User: The target is acyl carrier protein from Rhodospirillales.

Target sequence: MVQKTKAAETPELSQEDIQKIKKIIIERVWVDENEIIPEASLKDDLDFDSLDFIELIMVLEKDFRIHIDNEEMEDIQTVADLYEAVSIRLAQK

Starting nanobody, numbered sequentially: EVQLVESGGGLVQAGGSLRLSCAASGFTIGNHRTTWYRQAPGKEREWVAAISSGGHTRYADSVKGRFTISRDNSKNTVYLQMNSLKPEDTAVYYCNVIRKLFLGGYEFYWGQGTQVTVSS

Predicted starting complex, target first:
């Protein structure tokens, strides 16, 4: 988890983008949408294994036309972390 | 043979309590996500509570603070303790288990449901 710079202008994801990410999560691990809350752990609460996580990242990169580096992947543990990673990369396009 | 059997439903007055059981046979329930759903007549199925494979719990806002999901691996059973029951809790309650297969894929198991009726 790194807040290295003053990134006060990181935009929040639109509701459309949030719903798109939730749909992708559901299609990977079959959890109920009600379990996909910002504080939920991908591994512990949503039962992602390593393959599930890699596939999630690949689908997100394709659908949002962004790139998430291996180092960034290590910082993604919760749904909130995932939203932040996508938001930052969308803002940098 | 893999089975899930719900039990513990019944008729109870508002403010009362019931404990539902979801007993598994043919597999070990403690390593799989278990979810309670409910469905009232004429309504869509509603998510109520879940316990993850690792034991982390989640609740619908409508039941938070009143219902508790728990797992007893020695009895191969997941429970839903329902306190402070209200007439709007009246429904058939179903448990669902999602079994993640080693080589990939998922199996989905549903019990038959147990009726809970809360009278005013």
């Amino acid at each position: 988890m790194v807040q290295k710079t003053k990134a006060a202008e990181t935009p929040e994801l639109s509701q459309e983008d949030i719903q798109k990410i939730k749909k992708i999560i559901i299609e990977r691990v079959w959890v109920d949408e009600n379990e996909i809350i910002p504080e939920a752990s991908l591994k512990d609460d949503l039962d992602f294994d390593s393959l599930d996580f890699i596939e999630l990242i690949m689908v997100l990169e394709k659908d949002f036309r962004i790139h998430i580096d291996n180092e960034e992947m290590e910082d993604i543990q919760t749904v909130a972390d995932l939203y932040e990673a996508v938001s930052i990369r969308l803002a940098q396009k | 043979e893999v089975q899930l059997v719900e039990s513990g439903g019944g008729l109870v007055q508002a403010g009362g309590s019931l404990r539902l059981s979801c007993a598994a046979s043919g597999f070990t329930i403690g390593n799989h996500r278990t979810t309670w759903y409910r469905q009232a007549p004429g309504k869509e199925r509603e998510w109520v509570a879940a316990i993850s494979s690792g034991g982390h719990t989640r609740y619908a806002d409508s039941v938070k603070g009143r219902f508790t999901i728990s797992r007893d691996n020695s009895k191969n059973t997941v429970y839903l303790q329902m306190n402070s029951l209200k007439p709007e809790d009246t429904a058939v309650y179903y448990c669902n288990v999602i079994r993640k297969l080693f080589l990939g894929g998922y199996e989905f198991y549903w019990g038959q449901g147990t009726q809970v009726t809360v009278s005013s």

Model: All structures and binding effects here are inferred by computation, not observed.

User: In the first round, how does the nanobody's H56G/Y106L variant stack up against the starting design?

Model: Behind it in predicted binding. Originally, H56 in CDR2 rests against the target's D44 and D45, and Y106 in CDR3 covers its V29 and W30. Both rings go, and the variant cannot be placed reliably, so neither mutation can be singled out.

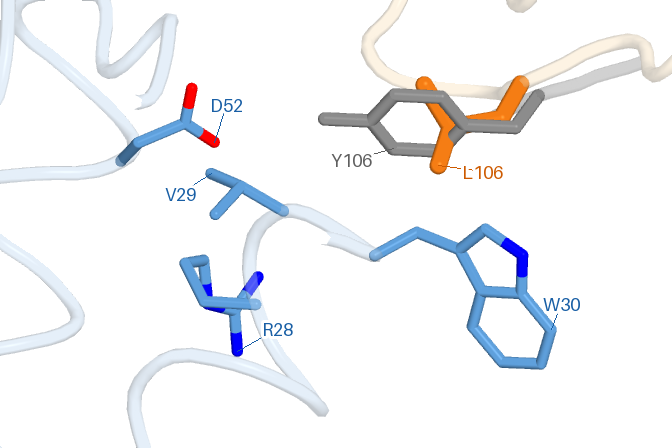
Y106L near the target's V29 and W30, with the old side chain gray, the new one orange and target residues blue. Dashes in these pictures mark polar contacts in a single prediction; the text follows the consensus of the predictions, so the two can differ.

User: Is R58N/F108Q a stronger or weaker binder?

Model: Stronger, as modelled, and it becomes the current lead. In CDR2, R58 leans on the target's I37, whereas asparagine only grazes E35 and I37. In CDR3, glutamine keeps the contact F108 makes with the target's W30. These contacts do not explain the gain.

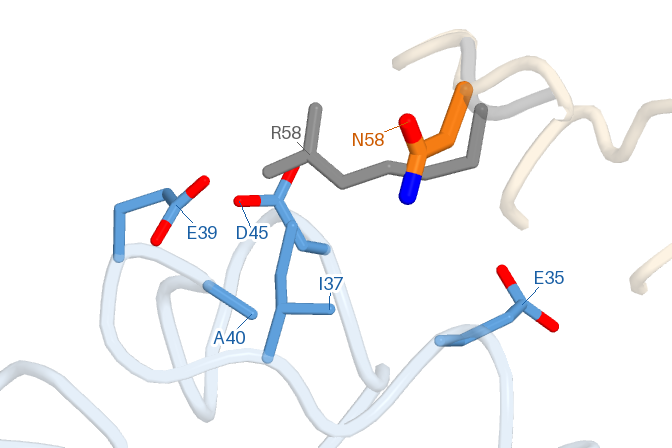
R58N beside the target's E35 and I37.

User: Does adding T35F/Y106F hurt binding?

Model: Yes, the predicted loss is large. T35 in CDR1 has no lasting contact, and phenylalanine there merely brushes the target's W30, V31, D32 and E35. F106 stays against the target's V29 and W30 and adds R28. Extra bulk at 35 or the missing hydroxyl at 106 could be responsible.

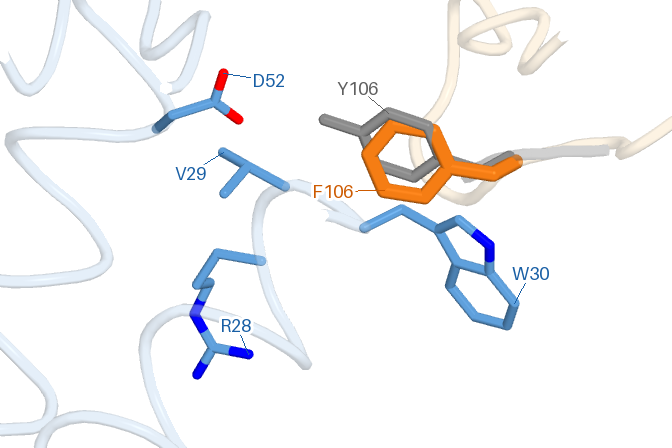
Y106F beside the target's R28, V29 and W30.

User: Does S52Q/Y106Q outperform the current lead?

Model: No, it is expected to underperform. In CDR2, S52 hydrogen-bonds to the target's D44 backbone, while glutamine bonds to E35 and the D45 backbone instead. Q106 still meets the target's V29 and W30 and bonds to its R28 backbone.

However, the binder loses hydrogen bonds from R33 to the target's D45 backbone and from Y37 to its D32, plus the salt bridge from K100 to its D49. The new bonds apparently cannot compensate.

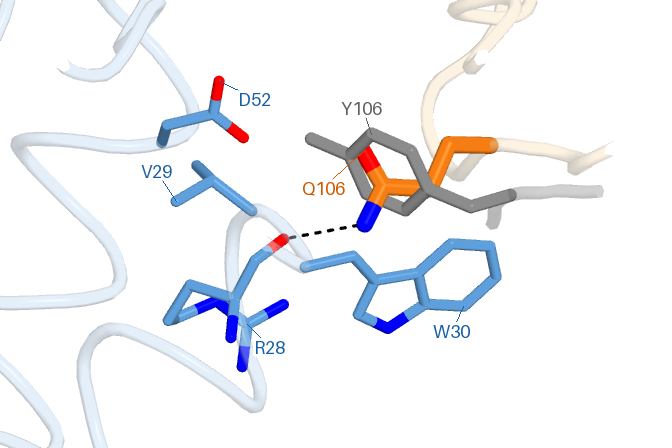
Y106Q with the target's R28, V29 and W30.

User: Does N31D/N58M retain less affinity than the current lead?

Model: No, it is predicted to hold more and becomes the current lead. Position 31 in CDR1 makes no consistent contact either way. Methionine settles against the target's E35 and I37, which asparagine only skims, and the binder's framework W47 gains a hydrogen bond to E35. A flexible, nonpolar chain plausibly suits I37, though the two mutations are not separated.

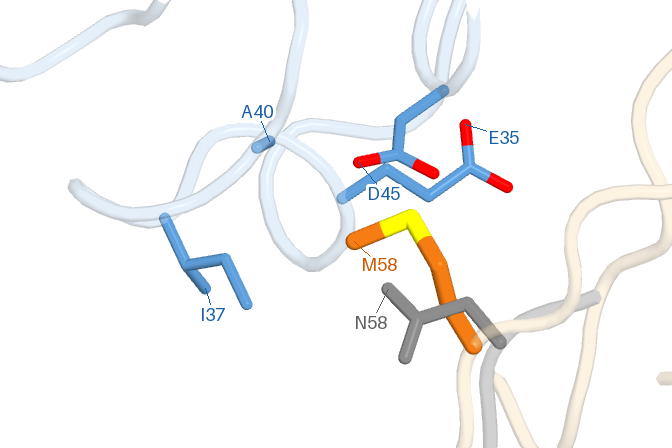
N58M beside the target's E35 and I37.

User: How does G54Y/H56G compare with the current lead?

Model: Roughly level in predicted binding, so it is not kept. In CDR2, G54 hardly reaches the target's D47, while tyrosine lies against K43 and D44. Glycine at 56 gives up most of histidine's contact with the target's D44 and D45. The binder's T35 also gains a hydrogen bond to the target's E35, and M58 reaches its D45. Gains and losses may cancel.

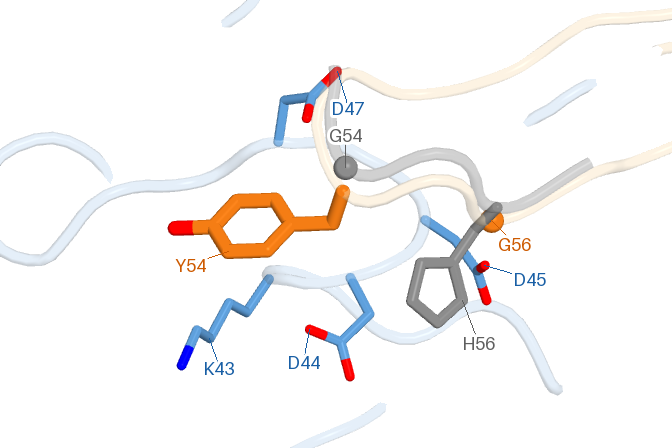
G54Y/H56G near the target's K43, D44 and D45.

User: Is S52M/E107L stronger or weaker?

Model: Much weaker, by prediction, with no dependable bound arrangement. Methionine removes the hydroxyl of S52, which bonds to the target's D44 backbone. E107 in CDR3 has only a glancing contact with the target's W30. That makes position 52 the likelier cause, but this round cannot establish it.

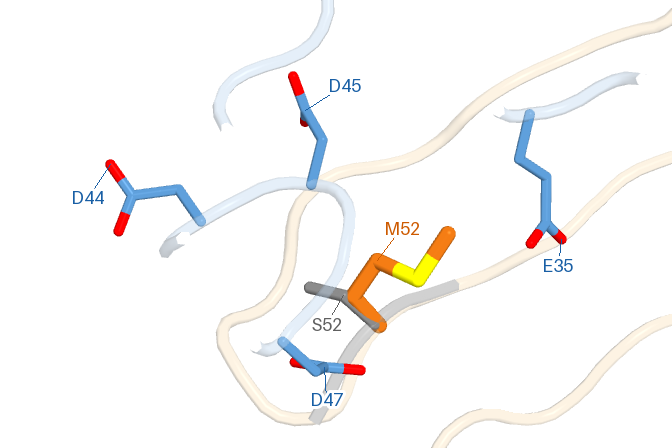
S52M laid onto the earlier design's pose, near the target's E35, D44 and D45.

User: Does Y106D hurt binding?

Model: Yes, severely in the model. Tyrosine spans the target's V29 and W30, but aspartate reaches only W30. The binder also loses W47's hydrogen bond to the target's E35 and K100's salt bridge to its D49. A short, charged side chain probably covers this nonpolar patch poorly, and the acidic surroundings may repel it.

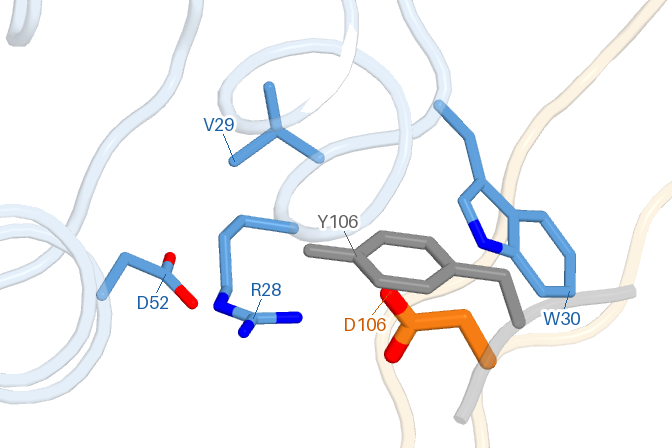
Y106D near the target's V29, W30 and D52.

User: Does H56N/K100R outperform the current lead?

Model: No, they are predicted to perform alike, so the current lead stays. Asparagine keeps histidine's contact with the target's D44 and hydrogen-bonds to D45. In CDR3, arginine preserves lysine's salt bridges to the target's D49 and D52, adding a bond to the D47 backbone. Either positive side chain appears to serve this acidic pair.

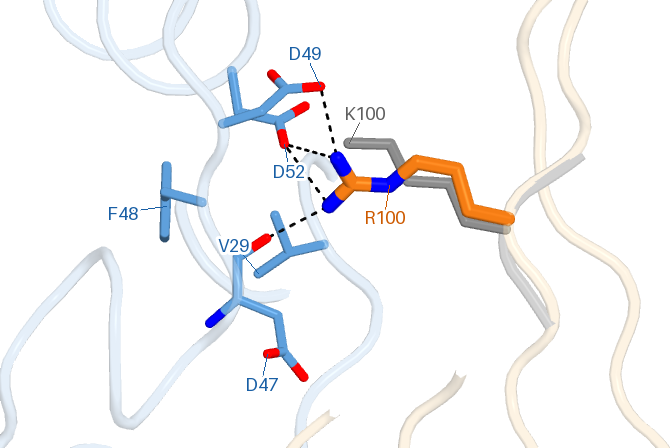
K100R with the target's D47, D49 and D52.

User: Does A50Y/Y106W retain less affinity?

Model: Yes, far less is expected, and its placement is uncertain. A50 in CDR2 just reaches the target's E35, and Y106 already lies against its V29 and W30. Both replacements are larger, so crowding at either site is possible.

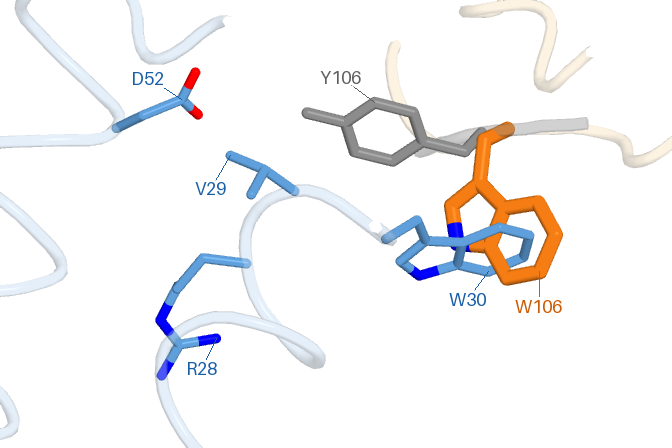
Y106W laid onto the earlier design's pose, beside the target's V29 and W30.

User: How does S52M alone stack up against the current lead?

Model: Far behind it in computed binding. Methionine presses against the target's E35 and D45 but forfeits serine's bond to the D44 backbone. The binder also loses R33's bond to the target's D45 backbone, S53's backbone bond to its D47, and Y37's packing against its D32.

New hydrogen bonds from the binder's R33, T35 and H56 do not rescue it. As with glutamine, a longer side chain at 52 seems to disturb the surrounding network.

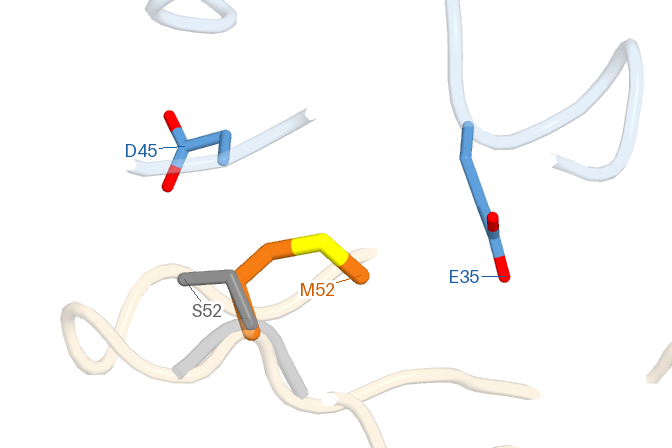
S52M near the target's E35 and D45, with the old binder laid onto the new pose.

User: Is R33Y/H56A stronger or weaker?

Model: It is predicted to be far weaker, with no trustworthy docked position. R33 in CDR1 forms salt bridges with the target's E35 and D47, bonds to the D45 backbone and rests against V31. Tyrosine cannot supply that charge. Alanine also removes the H56 ring from beside the target's D44 and D45, so both may contribute.

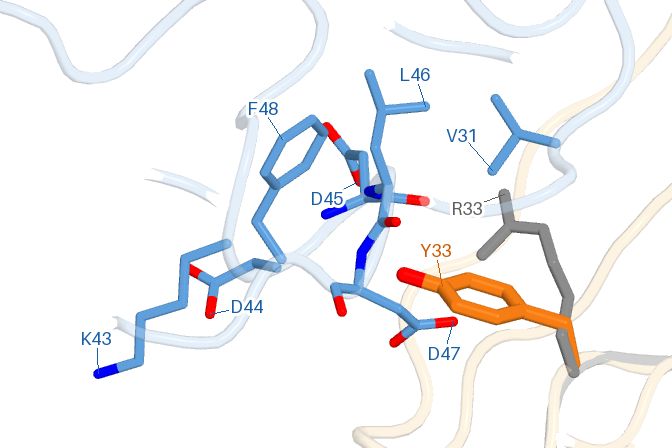
R33Y laid onto the earlier design's pose, near the target's V31, D45 and D47.

User: Does R33E hurt binding?

Model: Yes, the computed damage is large, and no convincing complex emerges. Glutamate puts a negative charge where arginine bridges the target's E35 and D47, presumably turning attraction into repulsion. This mutation alone shows how much the prediction depends on position 33.

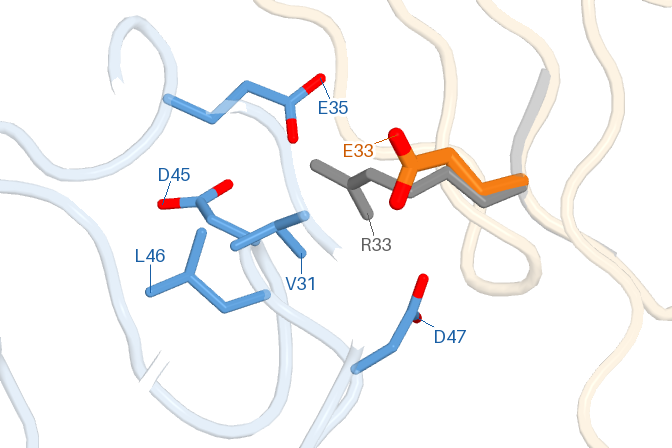
R33E laid onto the earlier design's pose, near the target's E35 and D47.

User: Does R33Y/S53L outperform the current lead?

Model: No, it falls far short in the model and cannot be positioned with confidence. The binder's R33 and S53, in CDR2, both engage the target's D47, serine through backbone and side-chain hydrogen bonds. The pair strips away both the charge and the hydroxyl that suit this carboxylate.

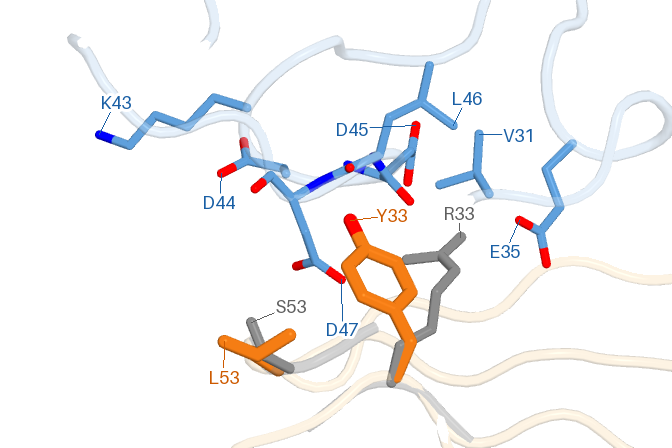
R33Y/S53L laid onto the earlier design's pose, near the target's E35, D45 and D47.

User: Does G54R retain less affinity?

Model: No, it holds more in the prediction and becomes the current lead. Where glycine offers almost no contact, arginine lies along the target's helical K43 and D44 and forms a salt bridge with D44. The binder's H56 also gains a hydrogen bond to the target's D45. These gains apparently outweigh the nearby positive charge of K43.

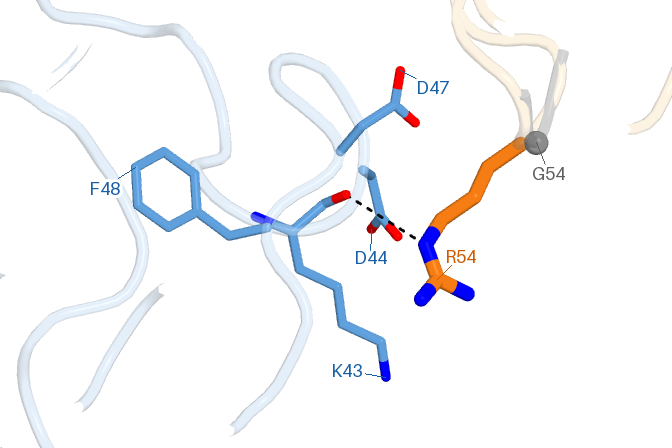
G54R beside the target's K43 and D44.

User: How does M58L/I98R stack up against the current lead?

Model: Behind it, as modelled. Leucine contacts the target's E35 and D45, giving up methionine's hold on I37. In CDR3, arginine keeps I98's contact with the target's W30 and adds a bond to that residue's backbone. The binder's T35 gains a bond to the target's E35, while H56 loses its bond to D45. Losing I37 may matter, but that change is not isolated.

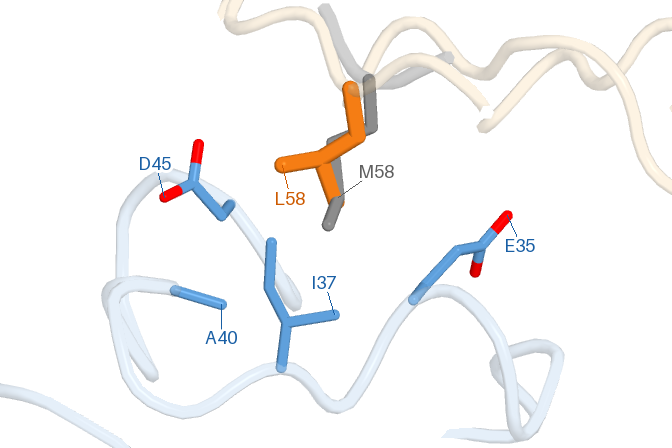
M58L near the target's E35, I37 and D45.

User: Is H56G/I98R stronger or weaker?

Model: Neither, it is predicted to be about on par and is not kept. Glycine surrenders histidine's bond to the target's D45 and most of its contact with D44 and D45. R98 again lies against the target's W30 and bonds to its backbone, perhaps compensating. Since both variants carry I98R, this hints that M58L is the cost in the previous round.

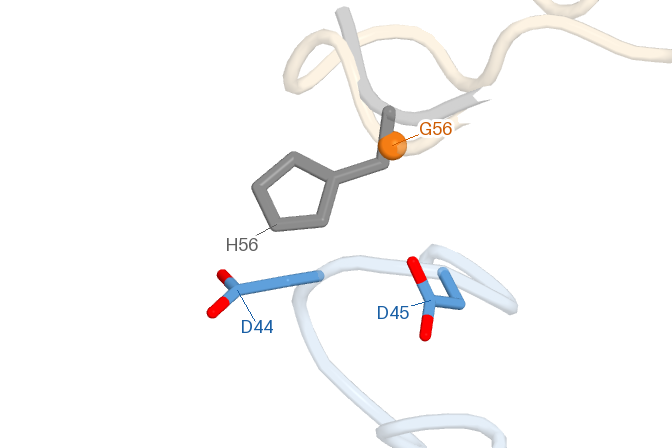
H56G beside the target's D44 and D45.

User: Does S53D hurt binding?

Model: Yes, a large drop is predicted. The backbone hydrogen bond to the target's D47 survives, but serine's side-chain bond gives way to two negative charges side by side. The binder's H56 also loses its packing against the target's D45. Repulsion is the likely explanation.

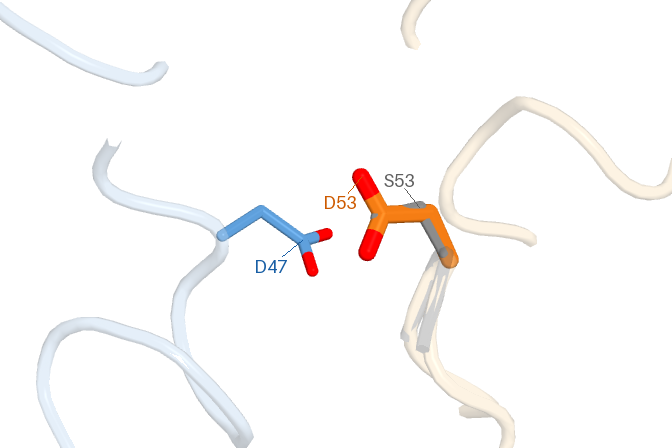
S53D beside the target's D47.

User: Which design is best overall, and what does this target want from a binder?

Model: The best carries N31D/G54R/R58M/F108Q. It is predicted to bind far better than the starting design, with a confidently modelled interface.

Final sequence: EVQLVESGGGLVQAGGSLRLSCAASGFTIGDHRTTWYRQAPGKEREWVAAISSRGHTMYADSVKGRFTISRDNSKNTVYLQMNSLKPEDTAVYYCNVIRKLFLGGYEQYWGQGTQVTVSS

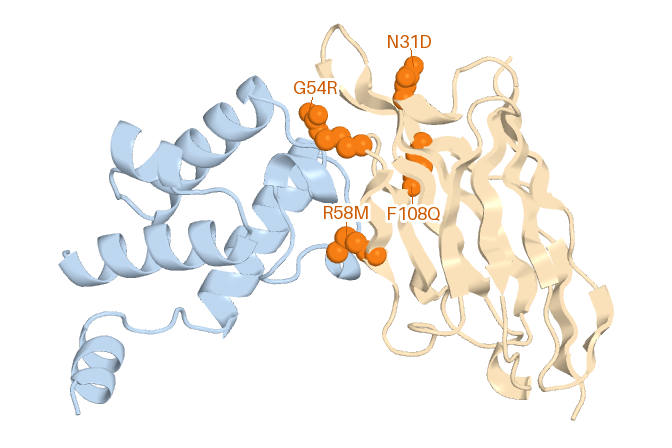
The whole final complex, with the target pale blue, the binder pale orange and side chains that differ from the start as orange spheres.

The predictions favor positive side chains facing the target's acidic groups: R33 at E35 and D47, R54 at D44, and lysine or arginine at 100 for D49 and D52. They also favor small hydroxyl-bearing residues, with S52 bonding to the target's D44 backbone and S53 to its D47.

Nonpolar contact comes from Y106 over the target's V29 and W30, flanked at W30 by the binder's I98 and Q108, and from M58 against the target's I37. Framework Y37 and W47 hydrogen-bond to the target's D32 and E35, respectively. Binder positions 56 and 98 appear more tolerant, though they change only in paired mutations.

The predictions argue against acidic residues at binder positions 33, 53 and 106, and against long side chains at 52. Every variant that replaces Y106 fares worse, though only aspartate is tried alone.